Nanobody substitutions at an interface with Sorex TIFA

The target is TRAF-interacting protein with FHA domain-containing protein A (TIFA), from a shrew of the genus Sorex. The binding site consists mostly of loops, with small contributions from helix and strand. Every structure and outcome described here is a computed prediction, and none comes from an experiment.

Target sequence: MSYFEEADTEETVTCLQMTLYHPSQQQNEIFQSIKFYNREKLPSSEVVRFGRNSSICRYTFQDRQVSRVQFSLQLFKKFDSSVLSFEIKNMSKKTSLLVDNKELGYLNKMDLPYRCMVRFGDYQFLLEKEDGESLEFFETQFILSPKSLSQENNWPAQKPVPEDGSYSSWCTQDSSPLEMDENEF

Starting nanobody sequence: QVQLQESGGGLVQAGGSLRLSCAASGNLFGIIYMGWYRQAPGKEREFVASINWKGKTDYADSVKGRFTISRDNAKNTVYLQMNSLKPEDTAVYYCAVYKLSEEEPGLLLFYWGQGTQVTVSS

Here is the predicted structure of the unmutated complex.
Amino acid sequence: MSYFEEADTEETVTCLQMTLYHPSQQQNEIFQSIKFYNREKLPSSEVVRFGRNSSICRYTFQDRQVSRVQFSLQLFKKFDSSVLSFEIKNMSKKTSLLVDNKELGYLNKMDLPYRCMVRFGDYQFLLEKEDGESLEFFETQFILSPKSLSQENNWPAQKPVPEDGSYSSWCTQDSSPLEMDENEF
Amino acid sequence: QVQLQESGGGLVQAGGSLRLSCAASGNLFGIIYMGWYRQAPGKEREFVASINWKGKTDYADSVKGRFTISRDNAKNTVYLQMNSLKPEDTAVYYCAVYKLSEEEPGLLLFYWGQGTQVTVSS
Repeated sequence: MSYFEEADTEETVTCLQMTLYHPSQQQNEIFQSIKFYNREKLPSSEVVRFGRNSSICRYTFQDRQVSRVQFSLQLFKKFDSSVLSFEIKNMSKKTSLLVDNKELGYLNKMDLPYRCMVRFGDYQFLLEKEDGESLEFFETQFILSPKSLSQENNWPAQKPVPEDGSYSSWCTQDSSPLEMDENEF
Repeated sequence: QVQLQESGGGLVQAGGSLRLSCAASGNLFGIIYMGWYRQAPGKEREFVASINWKGKTDYADSVKGRFTISRDNAKNTVYLQMNSLKPEDTAVYYCAVYKLSEEEPGLLLFYWGQGTQVTVSS
């Protein structure tokens, strides 16, 4: 392998995309510490904490209704898997953590599916995992939703019934069928 | 740093149509969404419609099928075509922009227009 040295061949990195919504998000203070549309690379050994306490949380929310540590994500590798998985743990005594239809009380935890809705208080996080080859690193990316994610027609795994109508007019406008990321910035 | 100018509001009978326009000017770096919110007297401002930089649209359930948002990139203008108007649509309609900050990577900034009144009479 090293004899032929294919320069710049990199392992792909697992990405956790987090689409956020909060009804007060227009005030900017709620998400002031969040960098949107930016891929942040983290070691897989990090326990990623979300909450109000900026001294110990990687991602912070300036909101008194959020616990000092609200929840955490921890990566692990299952025995029969070649890719990283995520475990979510509720760290709040004040609020339950909803993962799809499952309610997690204080210190309760579960493995995350590839796609799920995480909610606490008025916060909505749609989590979507894209696997990568690296076991040492992963990436996060935050996306802002302009409207609530809890409505059925907003739910991401949409079967394309209503959008097929809108979508069939795509080809006539500024939509490129190619890539969202190339036109993003 | 972004200026938003709405136009096209007015008085219309129920069942009628209006087209709102919003022209954006100033620092237009990094626009992610442009859209419309509305506020009726005594109520909170609510989401109506948005269009992102790739043309993907989203609508509030209360306006789906009646309202259509569109964008003219050359003019930096978004439009809201409002059909089958109901008295419940009466509100001040605000244009809004989410954009990325040039100064702090990843920070989203949000801007409002001054609003345009839409009144739907029965």

Residues are numbered sequentially along each chain, not by an antibody scheme, and all substitutions are in the binder. In the starting design, which is the first lead, CDR3 meets target Q25, Q26, F36, Y37 and L144, while CDR1 touches target Y37, L144 and P146. CDR2 and the framework cover target P146 and K147, and the framework also reaches target Q26.

What happens with Y33->W/L100->I, in CDR1 and CDR3?

Prediction: The modelled interaction gets much weaker, and the starting design remains the lead. Binder Y33 originally hydrogen bonds to the backbone of target L144 and rests against target P146, while binder L100 only grazes target F36 and Y37. The new design cannot be placed reliably on the target. Tryptophan may be too bulky here, but the effects of the two substitutions cannot be separated.

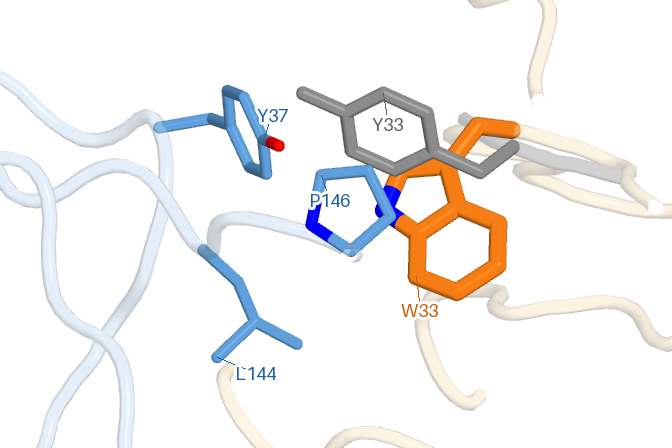
Y33->W is shown with the old side chain in gray, the new one in orange, and target Y37, L144 and P146 in blue. The close-ups each come from a single predicted structure, whose polar contacts are dashed; the text counts only contacts that most of the models share.

How does G30->R in CDR1 fare?

Prediction: Predicted binding is improved, and this design becomes the current lead. Glycine has no lasting contact, whereas arginine lies against target P177, L178 and M180 and hydrogen bonds to their backbone. Its long side chain, rich in hydrogen bond donors, plausibly suits the exposed carbonyls of a loop. The binder also shifts, bringing its M34 and R71 against target F185 and its D58 into a salt bridge with target K147.

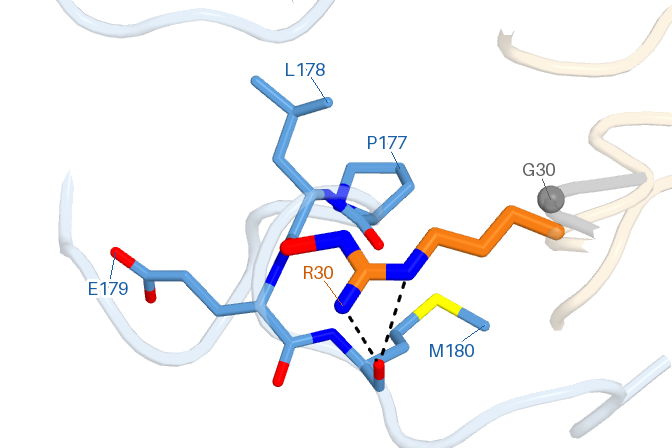
G30->R is shown beside target P177, L178, E179 and M180, with the old binder superimposed on the new pose.

What does W53->F in CDR2 do?

Prediction: It comes out behind in the prediction, so W53 stays. Tryptophan contacts target Y37, P177 and M180, while the smaller phenylalanine contacts target M180 and F185. As the binder moves, its R30 loses the hydrogen bond to target M180 and its I32 leaves target P177. A looser hold on this loop may account for the decline.

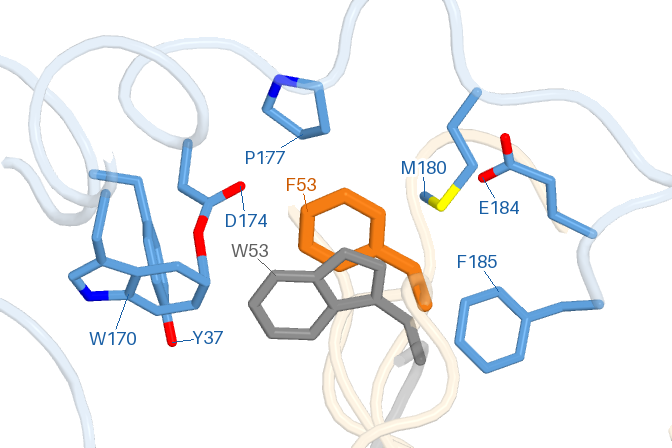
W53->F is shown among target residues including Y37, P177, M180 and F185.

What is the effect of L28->I in CDR1?

Prediction: The substitution is predicted to be tolerated, with no real change, and is not kept. Leucine only brushes target N183, and isoleucine has no consistent partner, as might be expected at the rim of an interface. Elsewhere, binder Y98 gains a hydrogen bond to target Q26, while binder R30 and N73 lose target M180 and F185, respectively.

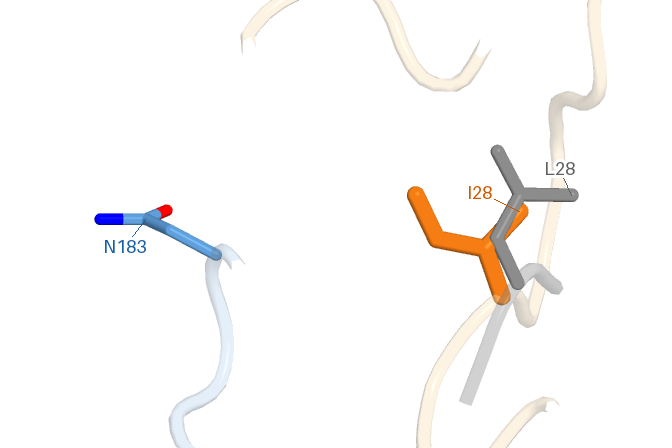
L28->I is shown near target N183.

How does T57->L in CDR2 compare with the current lead?

Prediction: Predicted binding is essentially unchanged, and the lead stands. Neither the polar threonine nor the hydrophobic leucine steadily touches the target, which probably explains the indifference. Binder N73 loses its contact with target F185 at no evident cost.

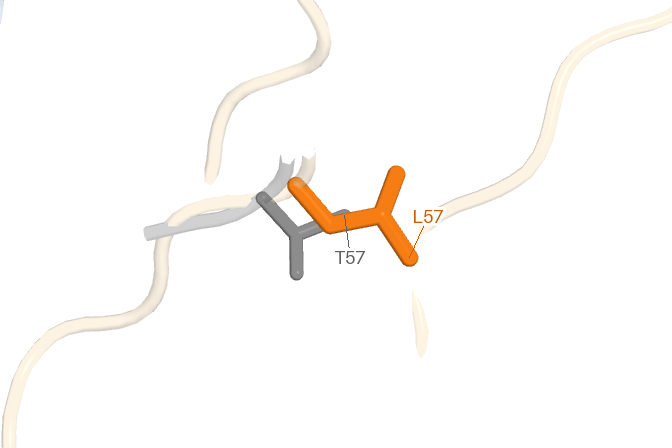
T57->L is shown with no target residue close enough to draw.

What follows from L108->W in CDR3?

Prediction: It is predicted to be severely damaging and is discarded. Leucine sits against a hydrophobic patch formed by target F36, Y37 and L144. With tryptophan, no dependable arrangement of the complex emerges. The large, rigid ring system probably cannot fit where leucine does.

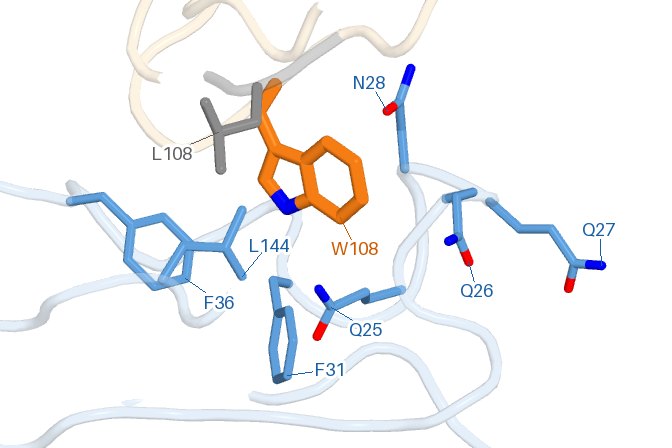
L108->W is shown with target residues including N28, F31, F36 and L144.

What if R30->N is made in CDR1?

Prediction: The modelled interaction gets weaker, so R30 is retained. Arginine's packing and hydrogen bonds with target P177, L178 and M180 give way to no stable contact. Asparagine can also donate hydrogen bonds but seems too short to make these. The binder shifts, its I31 and M34 leaving target F185 and its I32 leaving target P177.

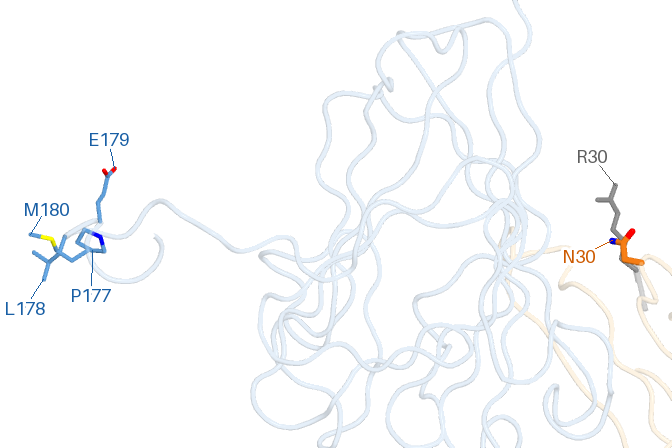
R30->N is shown beside target P177, L178, E179 and M180.

Where does F29->S in CDR1 leave the design?

Prediction: Predicted binding is reduced, and F29 stays. Neither side chain holds a steady target contact in this comparison, but neighboring binder R30 loses its hydrogen bonds to target L178 and M180. New contacts with target Q25 and Q26 apparently do not compensate. The phenyl ring may support the shape of CDR1 and so position R30.

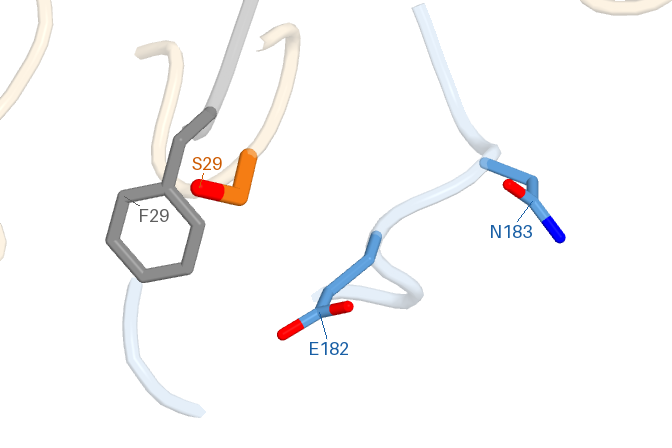
F29->S is shown near target E182 and N183.

How does the interface respond to L108->F in CDR3?

Prediction: This design falls far behind in the prediction and is dropped. Leucine's fit against target F36, Y37 and L144 is replaced by a complex too uncertain to interpret. Phenylalanine is smaller than tryptophan yet also fares badly, suggesting that hydrophobicity is not enough and that this patch selects for shape.

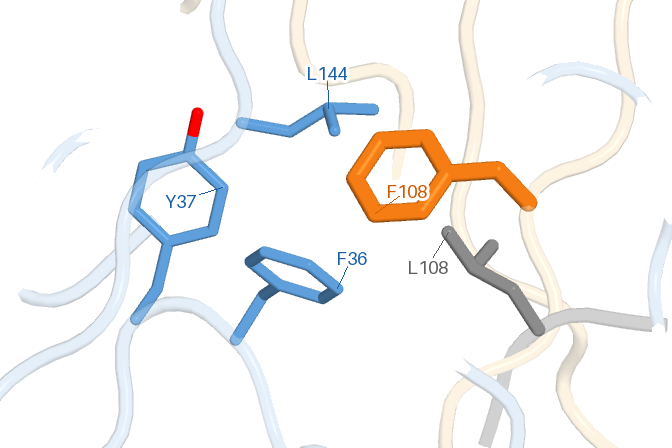
L108->F is shown with target F36, Y37 and L144.

What comes of Y33->I in CDR1?

Prediction: It is predicted to be advantageous and joins G30->R in the current lead. By this stage the tyrosine only rests on target P146, without its original hydrogen bond. Isoleucine lightly touches target Y37, L144, P146 and F185. A compact aliphatic group may suit these largely nonpolar surroundings, though such faint contacts do not explain the gain by themselves.

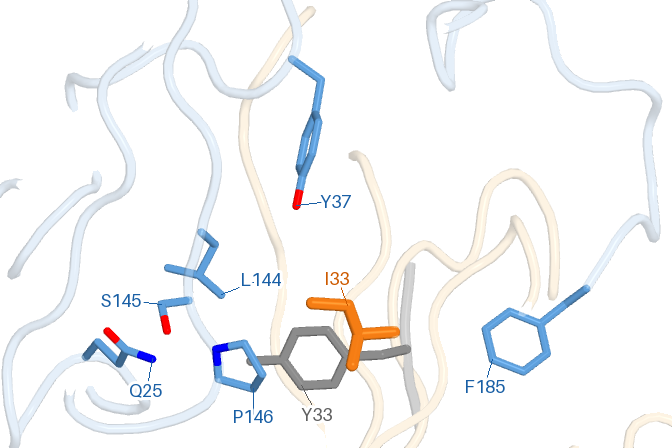
Y33->I is shown among target residues including Y37, L144, P146 and F185.

What is the result of L108->P in CDR3?

Prediction: Predicted binding is greatly reduced, and L108 stays. Of leucine's partners, target F36, Y37 and L144, proline keeps only F36. The binder repositions, its L100 meeting target Y37 while its R30 loses a hydrogen bond to target P177 and contact with target M180. Proline probably underfills the patch and may distort CDR3, again pointing to a need for leucine's shape.

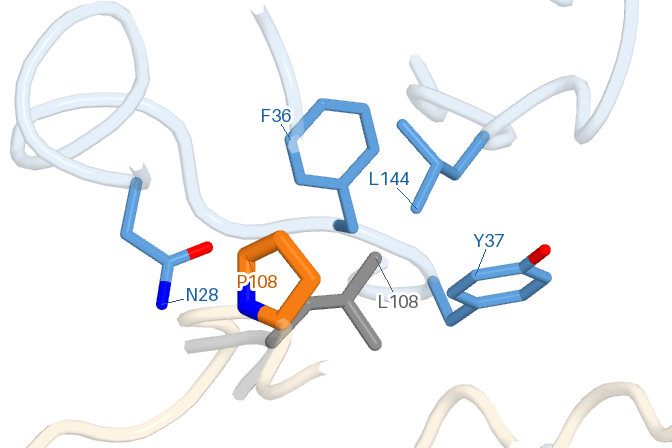
L108->P is shown with target N28, F36, Y37 and L144.

What happens with T57->L/G106->I, in CDR2 and CDR3?

Prediction: The modelled interaction gets stronger, and both substitutions enter the current lead. Position 57 has no steady partner before or after. Binder G106 forms a backbone-to-backbone hydrogen bond with target F36, which I106 trades for side-chain packing against target K35 and L178. Binder E104 gains a salt bridge with target K35, binder Y98 a hydrogen bond to target Q26, and binder D58 a contact with target P146, while some contacts with target P177, M180 and F185 lapse. Since T57->L alone is neutral in an earlier lead, G106->I is the likelier contributor, but it is never tested alone.

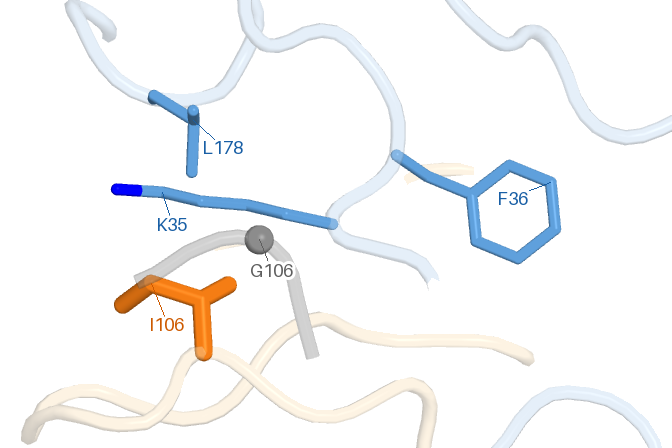
G106->I is shown with target K35, F36 and L178.

How does R30->N in CDR1 fare on this lead?

Prediction: It comes out behind in the prediction, and arginine remains. Here R30 touches target L178 and hydrogen bonds to its backbone. In a shifted complex, asparagine keeps the contact but not the bond, supporting the idea that reaching the backbone matters.

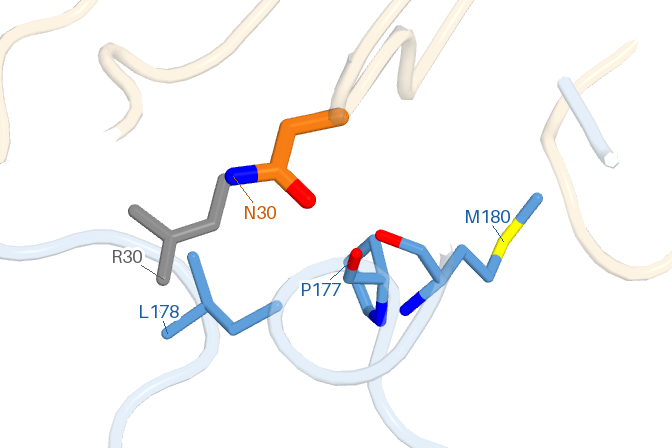
R30->N is shown beside target P177, L178 and M180, with the old binder superimposed on the new pose.

What does R30->V/Y59->M, in CDR1 and CDR2, do?

Prediction: The pair is predicted to be highly damaging, and neither is kept. Valine lies against target P177 and L178, but its side chain cannot replace arginine's hydrogen bond to L178. Binder position 59 bonds to target K147 through its own backbone, as either tyrosine or methionine. Binder I106 also loses target K35. The missing arginine plausibly contributes, but the size of the drop cannot be assigned to either substitution.

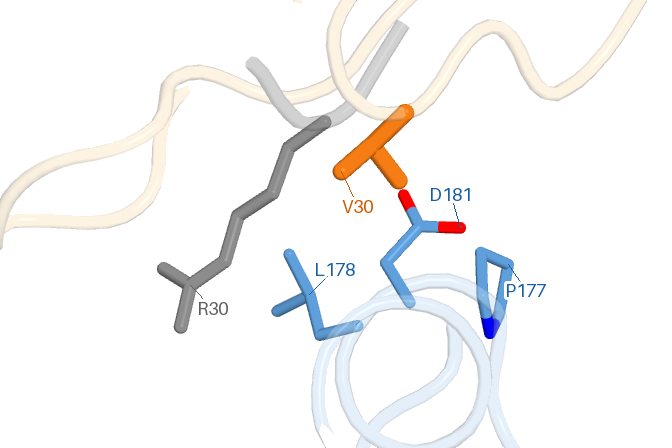
R30->V is shown near target P177, L178 and D181.

What is the effect of W53->V in CDR2?

Prediction: The design comes out about level in the prediction and does not replace the current lead. Tryptophan spans target Y37, P177, M180 and F185, whereas valine retains only Y37. The binder resettles, its I32 moving from target P177 to target F36 and L144, and its N52 hydrogen bonding to target Y37. Binder R30 stops packing against target L178, and binder Y37 loses a hydrogen bond to target P146. The gains may offset the losses. Because phenylalanine does worse in an earlier lead, size alone does not explain this position.

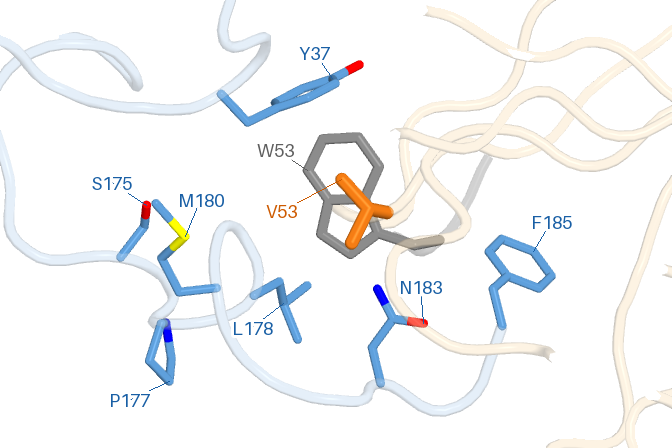
W53->V is shown among target residues including Y37, P177, M180 and F185.

The best design overall carries G30->R/Y33->I/T57->L/G106->I. It comes out far ahead of the start in the prediction, and its interface is modelled with confidence.

Final nanobody sequence: QVQLQESGGGLVQAGGSLRLSCAASGNLFRIIIMGWYRQAPGKEREFVASINWKGKLDYADSVKGRFTISRDNAKNTVYLQMNSLKPEDTAVYYCAVYKLSEEEPILLLFYWGQGTQVTVSS

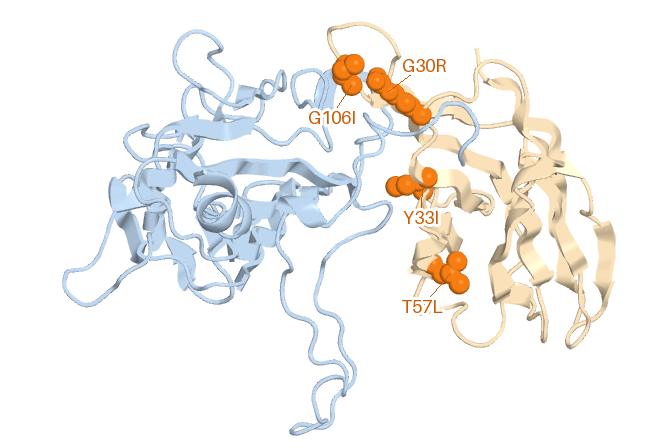
The final complex is shown with the target in pale blue, the binder in pale orange, and side chains that differ from the start as orange spheres.

For this target, the predictions favor leucine at binder position 108, against target F36 and L144, and arginine at 30, reaching the target backbone around L178. They also favor isoleucine at binder position 33, beside target L144 and P146, and probably at 106, beside target K35 and L178. Polar contacts surround this packing in the best model: binder Y98 hydrogen bonds to target Q25 and Q26, and binder D58 and E104 pair with target K147 and K35, respectively.

On the binder, positions 28 and 57 tolerate the substitutions tried, and 53 accepts tryptophan or valine. The predictions argue against aromatic residues or proline at 108, asparagine at 30, serine at 29 and phenylalanine at 53, as well as the combinations Y33->W/L100->I and R30->V/Y59->M.